The starting design is a 125-residue nanobody that rests mainly on the helices of AcpK, an acyl carrier protein of polyketide biosynthesis in Bacillus subtilis. Nothing here has been measured in a lab: the structures are predictions, and each outcome is judged by a model's score for the interface.

Target: MDKQRIFEVLITNICEVLPELDGHRFEPEDQLVELGADSVDRAEIITMVLEDLSLKIPRIELSGVKNIGELAEVLYDKVQSA

Starting design: QVQLVESGGGSVQAGGSLRLSCAASGSRVAALNFGWFRQAPGKEREGVAALFLTKDSTYYANSVKGRFTVSLDNAKNTVYLQMNSLKPEDTALYYCAAWPLRQQSREALRRADYWGQGTQVTVSA

A model of the two together, with the target as the first chain:
């Protein structure tokens, strides 16, 4: 429910998939591609986040976001309407 | 790895108040729910209060409703239990506990994944 906690859940899963990012200072403007996530990594991150949040939505509904801040906003909106 | 450290226990007279704190740390803390359990001597451990964060729902045992309040400070990853109007029967060892966010039912209160060491609360008549 809290936007900040959803952002922290996202960061947790990014670091699970890309452990070299432990200790990285994430900003809302960061982009997964620029953080080193390939297409398999990005799909895995999204899957794990959706599982943590108990969201049953297709990954396509998260397409089109520019950065991790926007991704967190969409996730927040989906949690609120679920 | 998640660690839970309780503090704030102590001795008070009946009618008094205490506030317990649970500092949570570790890599998966953001993906957890939190709750408080207690165990009195010779009794089974019981769930006291729980915070289910995804839907902002709370649970309280009937024996503490209206007297205890559970809350979370997200910035500090610290869970609180405000205990008012304390009674001698509230005397127990109080534990902070945590379980995954995806476990949204009260059945999760039977099997928390992470536990603190506990903090003693003693309420004298």
């Amino acid at each position: 429910m809290d936007k900040q906690r959803i952002f922290e859940v996202l960061i947790t899963n990014i670091c699970e998939v890309l452990p070299e990012l432990d200790g990285h200072r994430f900003e809302p403007e960061d982009q997964l591609v620029e953080l080193g996530a390939d297409s398999v990594d990005r799909a895995e991150i999204i899957t794990m986040v959706l599982e943590d949040l108990s969201l049953k939505i297709p990954r396509i509904e998260l397409s089109g976001v520019k950065n991790i801040g926007e991704l967190a906003e969409v996730l927040y909106d989906k949690v609120q309407s679920a | 790895q998640v660690q839970l450290v309780e503090s704030g226990g102590g001795s008070v007279q009946a009618g008094g108040s205490l506030r317990l704190s649970c500092a949570a740390s570790g890599s998966r803390v953001a993906a957890l729910n939190f709750g408080w359990f207690r165990q009195a001597p010779g009794k089974e451990r019981e769930g006291v209060a729980a915070l289910f964060l995804t839907k902002d729902s709370t649970y309280y045992a009937n024996s503490v409703k209206g007297r205890f309040t559970v809350s979370l400070d997200n910035a500090k990853n610290t869970v609180y239990l405000q205990m008012n109007s304390l009674k001698p029967e509230d005397t127990a060892l109080y534990y902070c506990a945590a379980w995954p966010l995806r476990q949204q039912s009260r059945e999760a209160l039977r099997r928390a994944d992470y536990w603190g060491q506990g903090t003693q609360v003693t309420v004298s008549a």

Numbering runs sequentially along each chain and follows no antibody scheme. In the binder's CDR1, Arg28 lies against target Thr12, hydrogen-bonds to Asn13 and forms salt bridges with Glu16 and Asp52. The backbones of binder Val29 and Ala30 hydrogen-bond to target Arg5, which also meets the binder's Leu53 in CDR2 and Asn74 and Asn77 in the framework. From CDR3, Arg102 pairs with target Asp52, and Gln104 hydrogen-bonds to target Ser54. This design is the first reference, the running best on which each round's binder mutations are made and against which they are judged.

Round 1 puts serine in place of Ala30, arginine in place of Ser57 and asparagine in place of Arg102. The variant is far inferior by the score, and the model cannot place it confidently. Ala30 had nestled against target Glu8 and Val9, Arg102 had supplied a salt bridge, and Ser57 had no steady contact. Their separate effects cannot be told apart.

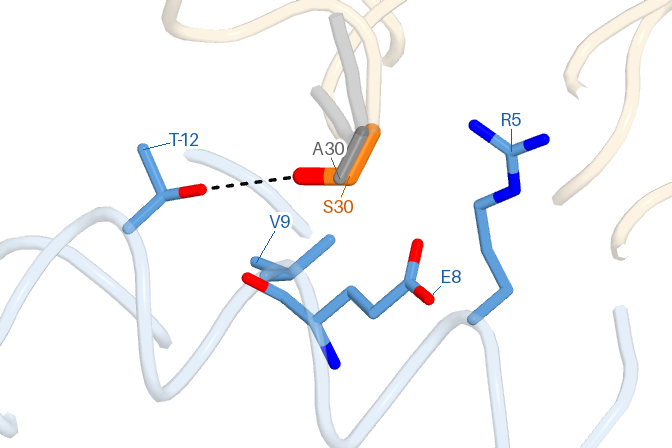
Serine in place of Ala30 near target Arg5, Glu8, Val9 and Thr12, with the old side chain gray, the new one orange and target residues blue. Only one of the repeated predictions is pictured each time, with dashes for its possible hydrogen bonds; the description keeps to bonds found in a majority of the models.

Round 2 tries valine in place of Lys55 and glutamate in place of Arg102. Predicted binding is much weaker, with no reliable pose. Lys55 only grazed target Ala82, whereas glutamate at 102 would bring a negative charge toward target Asp52, so repulsion is a plausible contributor.

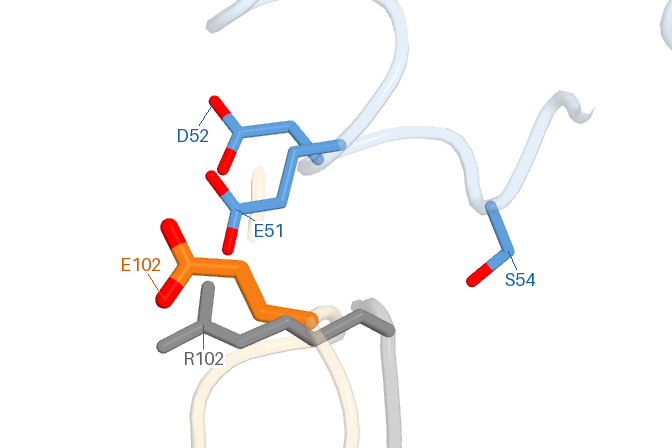
Glutamate in place of Arg102, overlaid on the reference pose near target Glu51, Asp52 and Ser54.

With glycine in place of Ala30 and glutamate in place of Leu101, round 3 is far inferior by the score and finds no dependable position. Glycine removes the methyl group that met target Glu8 and Val9, and the new acid replaces a leucine that brushed target Val9, Asp52 and Leu53. Either could be costly.

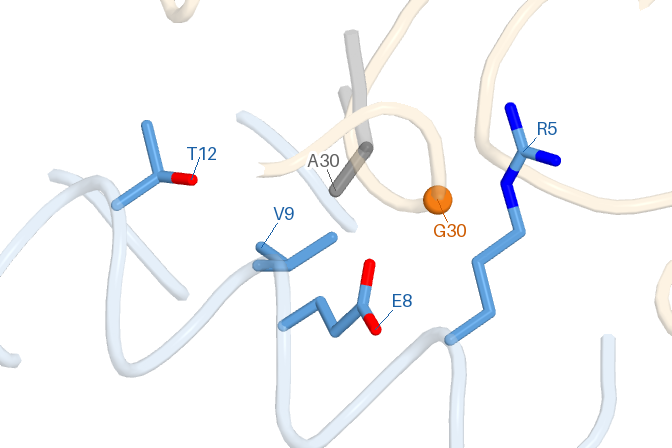
Glycine in place of Ala30, beside target Arg5, Glu8, Val9 and Thr12.

Round 4 has tyrosine in place of Leu32 in CDR1 and phenylalanine in place of Leu53 in CDR2. It is predicted to bind more weakly. Tyr32 makes no steady contact, and Phe53 trades the packing against target Arg5 for a backbone hydrogen bond with target Met1. Binder Val29 and Asn77 also lose their bonds to Arg5, suggesting that one or both rings disturb the fit around it.

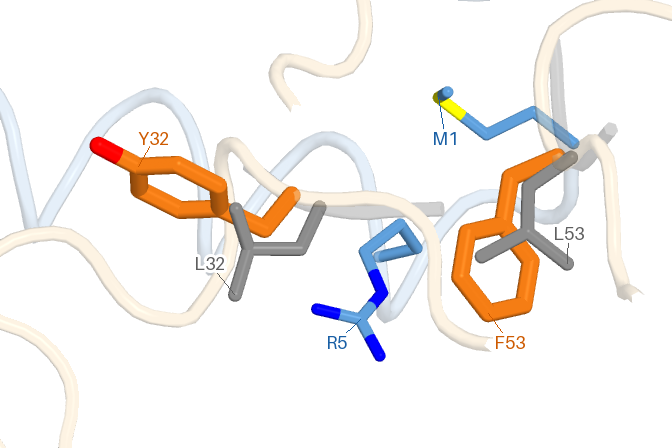
Tyrosine in place of Leu32 and phenylalanine in place of Leu53, with target Met1 and Arg5.

Round 5 combines alanine in place of Asp56 with leucine in place of Arg102, and is far inferior by the score. The pose becomes uncertain. Asp56 had only skimmed target Met1, so the more visible loss is at 102, where leucine can offer target Asp52 neither charge nor a side-chain hydrogen bond.

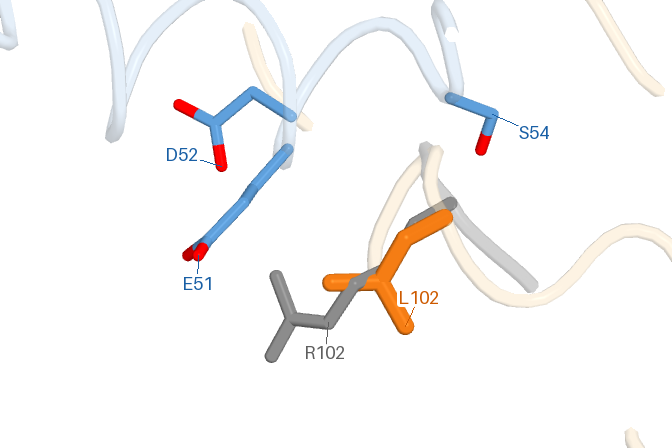
Leucine in place of Arg102, near target Glu51, Asp52 and Ser54.

Round 6 makes one mutation, isoleucine in place of Lys55, and is superior by the score. The lysine's faint touch on target Ala82 goes, and isoleucine has no steady partner, so any benefit seems indirect. Binder Arg28 now packs against target Glu16 and Arg102 adds a backbone hydrogen bond with target Asp52, while Asn77 loses its bond to target Arg5. This variant becomes the reference.

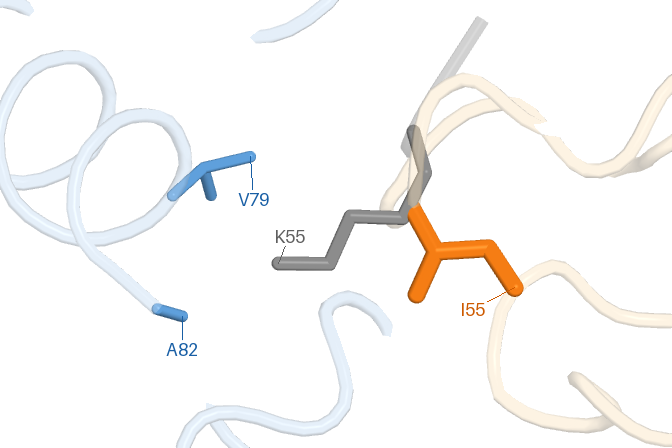
Isoleucine in place of Lys55, with target Val79 and Ala82.

Round 7 introduces leucine in place of Val29, valine in place of Ala31 and arginine in place of Ser57. The model predicts weaker binding. Leu29 keeps the backbone bond to target Arg5, Val31 gains packing on target Val9 and Thr12, and Arg57 stays out of contact. Binder Arg102 even adds a salt bridge to target Glu51. However, binder Ser27 and Arg28 lose contacts with target Thr12, Asn13 and Glu16, which may outweigh those gains.

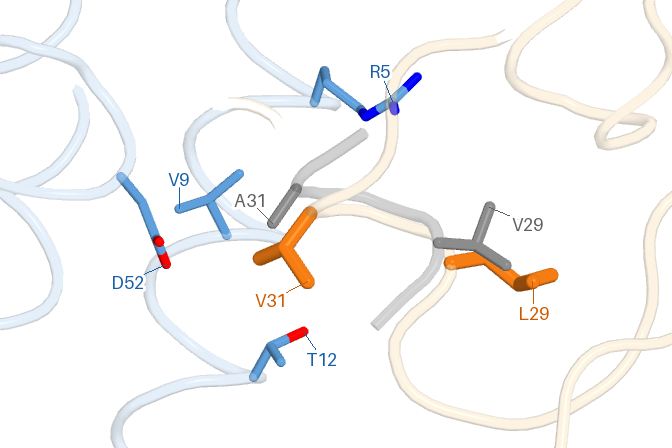
Leucine in place of Val29 and valine in place of Ala31, with target Arg5, Val9, Thr12 and Asp52.

Round 8, tryptophan in place of Ala30, is predicted to bind far more weakly and yields no trustworthy pose. Alanine sat close against target Glu8 and Val9, and this version of the binder apparently does not accommodate the much larger ring.

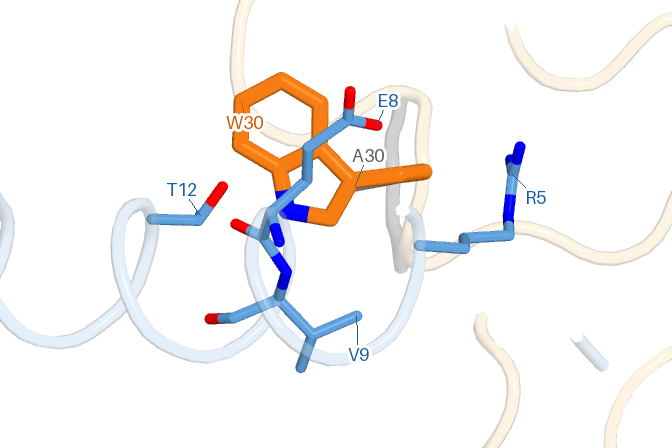
Tryptophan in place of Ala30, overlaid on the reference pose by target Arg5, Glu8, Val9 and Thr12.

Round 9 brings isoleucine in place of Thr54 and asparagine in place of Arg102, and is predicted to bind more tightly. Like threonine, Ile54 packs against target Leu53, but its fully nonpolar side chain may suit that leucine better. Asn102 gives up the bonds to target Asp52 and hydrogen-bonds to the backbone of target Glu51, so the salt bridge is dispensable here. Neither mutation is isolated, and both enter the reference.

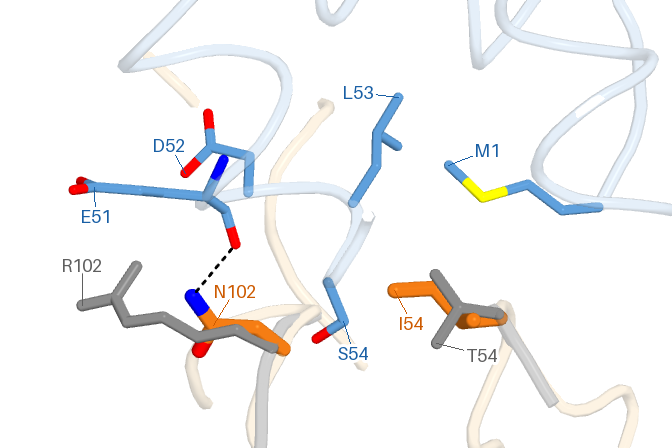
Isoleucine in place of Thr54 and asparagine in place of Arg102, with target Glu51, Asp52 and Leu53.

In round 10, glycine in place of Leu53 and threonine in place of Ile54 leave the design far inferior by the score. The binder's position 53 stops packing on target Arg5, and position 54 now only brushes target Leu53. CDR1 picks up some contacts but loses Val29's bond to target Arg5. Stripping nonpolar bulk from CDR2 probably loosens the fit.

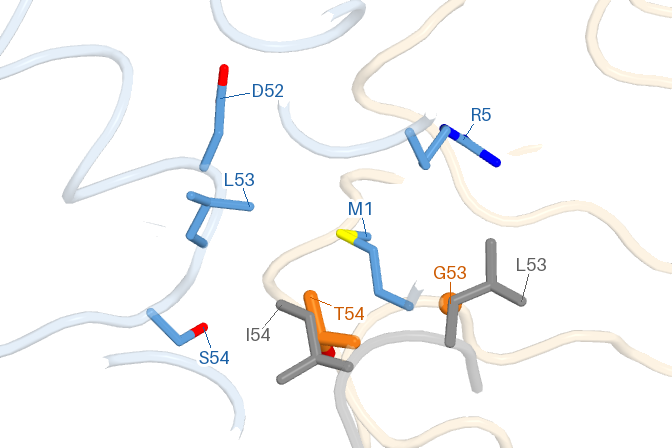
Glycine in place of Leu53 and threonine in place of Ile54, with target Met1, Arg5 and Leu53.

Round 11 tests proline in place of Arg28 and leucine in place of Ile54. It is predicted to bind much more weakly, without a settled pose. Proline cannot reproduce arginine's reach to target Asn13, Glu16 and Asp52, and it constrains the loop backbone. That seems the likelier cause, though leucine's fit against target Leu53 is not tested separately.

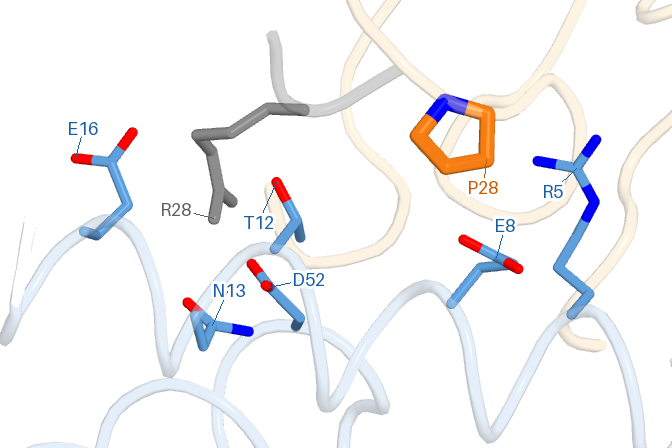
Proline in place of Arg28, overlaid on the reference pose near target Thr12, Asn13, Glu16 and Asp52.

Round 12 returns to tryptophan in place of Ala30, now alongside Ile54, Ile55 and Asn102. The result is far inferior by the score. As in round 8, alanine's contacts with target Arg5, Glu8 and Val9 give way to a complex the model cannot resolve.

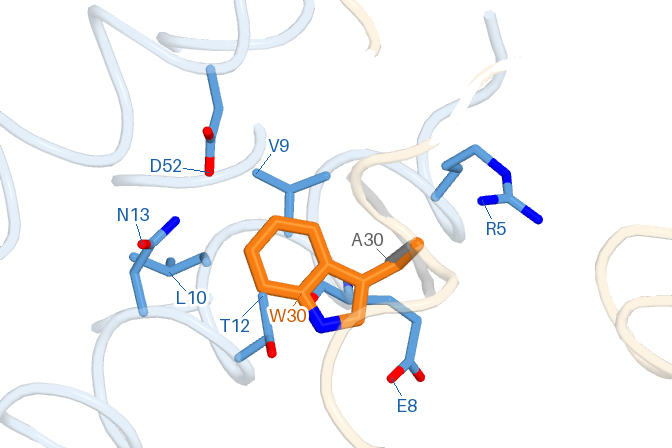
Tryptophan in place of Ala30, superimposed on the reference pose near target Arg5, Glu8, Val9 and Thr12.

Round 13 joins tryptophan in place of Ala30 with lysine in place of Ile55 and arginine in place of Asn102. This design is predicted to bind far more tightly and becomes the reference. Trp30 keeps the backbone bond to target Arg5 and packs against Arg5 and Glu8, whose long side chains suit a broad ring. Arg102 regains its salt bridge with target Asp52, binder Arg28 pairs with target Glu16, and Lys55 again just grazes target Ala82. Relative to round 12, only Lys55 and Arg102 differ, so tryptophan's effect depends on its company. Both earlier tryptophan variants carried Ile55, but the contacts do not explain why that would matter.

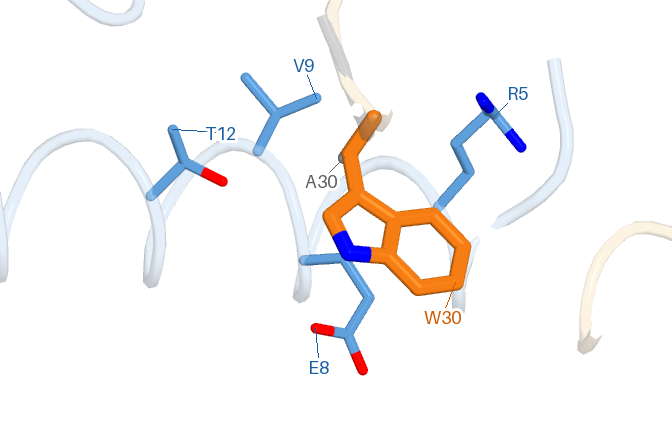
Tryptophan in place of Ala30, among target Arg5, Glu8, Val9 and Thr12.

Round 14 places serine where Arg102 stands, and is far inferior by the score, with no credible pose. Serine is uncharged and probably too short to replace the link to target Asp52. Asparagine served in round 9, but with a different hydrogen bond and in a different background.

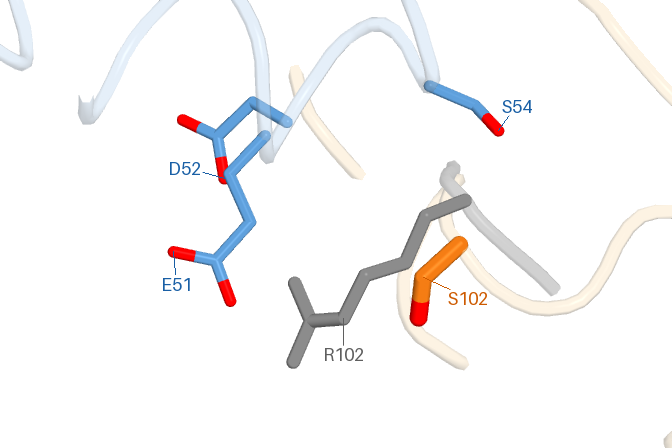
Serine in place of Arg102, overlaid on the reference pose near target Glu51, Asp52 and Ser54.

Round 15 uses glycine in place of Ala31, isoleucine in place of Leu32 and lysine in place of Leu101. Much weaker binding is predicted, and the placement is unreliable. The two CDR1 residues had only marginal contacts, but may shape the loop. Leu101 had packed against target Met1, a nonpolar partner less suited to lysine. No single cause can be picked out.

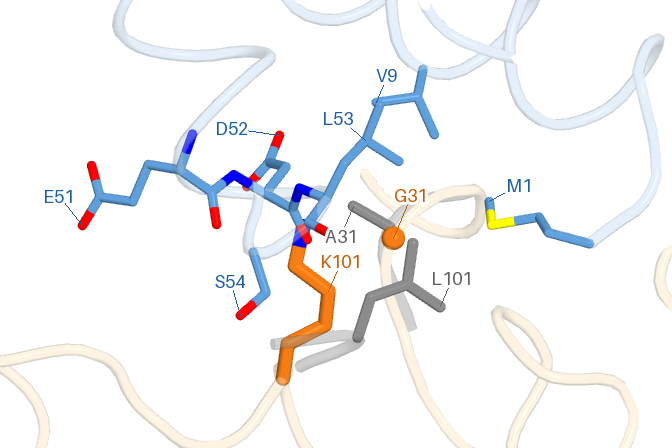
Glycine in place of Ala31 and lysine in place of Leu101, overlaid on the reference pose near target Met1, Val9 and Asp52.

Round 16, with lysine in place of Arg28 and glutamate in place of Phe34, is far inferior by the score. Lys28 keeps the charge yet only skims target Thr12, losing the bonds to Asn13, Glu16 and Asp52. Arginine's forked end is probably better able to serve several partners. Phe34 had little target contact, but an acid there could also upset the nanobody's own packing.

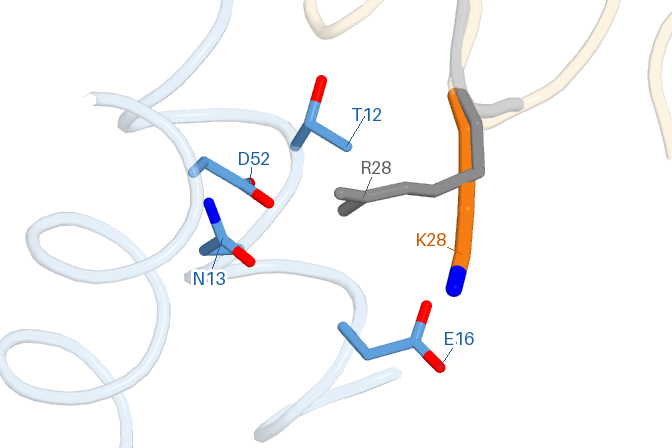
Lysine in place of Arg28, with target Thr12, Asn13, Glu16 and Asp52.

Round 17 puts leucine in place of Val29 on its own, and is predicted to bind far more weakly. The backbone bond to target Arg5 fades to a light touch, and binder Leu53 and Asn77 lose their hold on that arginine too. Valine may help set the loop's shape, though leucine preserved the backbone bond in round 7's different setting.

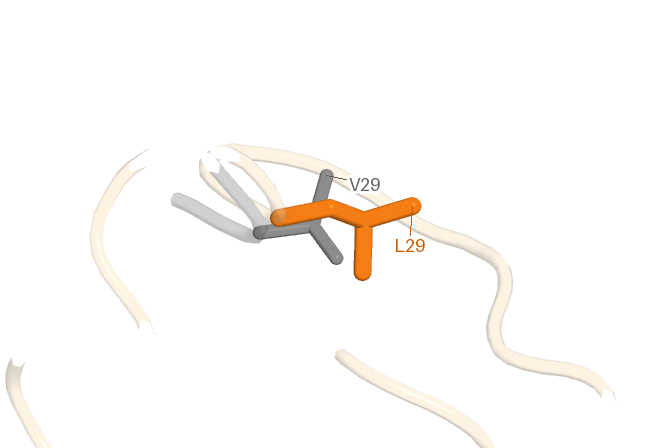
Leucine in place of Val29, with no target residue near enough to be drawn.

The best design overall is that of round 13. It differs from the start only by Trp30 and Ile54, is far superior to it by the score, and has a confidently predicted interface.

Final design: QVQLVESGGGSVQAGGSLRLSCAASGSRVWALNFGWFRQAPGKEREGVAALFLIKDSTYYANSVKGRFTVSLDNAKNTVYLQMNSLKPEDTALYYCAAWPLRQQSREALRRADYWGQGTQVTVSA

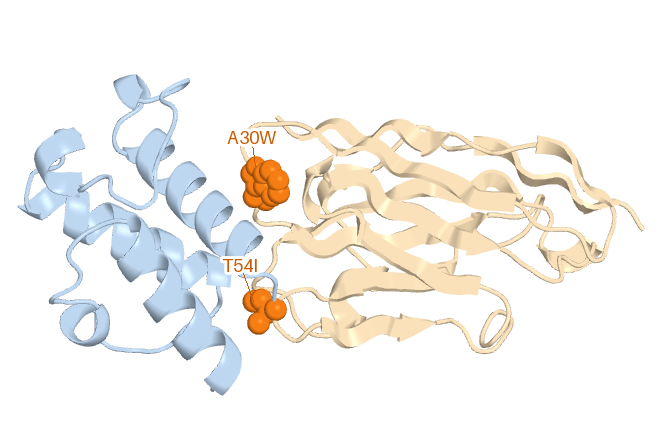
The final complex, with the target pale blue, the binder pale orange and the side chains that differ from the start as orange spheres.

The predictions favor a binder that surrounds target Arg5, using backbone hydrogen bonds from Val29 and Trp30, packing from Trp30 and Leu53, and hydrogen bonds from Asn74 and Asn77. Tryptophan at binder position 30 is favored only in the combination with Ile54, Lys55 and Arg102. The target's acidic patch at Glu16 and Asp52 is best met by arginines at binder positions 28 and 102, although asparagine at 102 is tolerated in one setting. Nonpolar binder residues Ile54 and Leu101 suit target Leu53 and Met1 respectively, while binder Asp56 and Gln104 add hydrogen bonds to the Met1 backbone and Ser54.

The clearest mutations to avoid are leucine at 29, serine at 102 and tryptophan at 30 alongside Ile55. On the weaker evidence of combined mutations, the predictions also disfavor replacing Arg28, glycine or phenylalanine at binder position 53, a charge at 101, and glutamate or leucine at 102.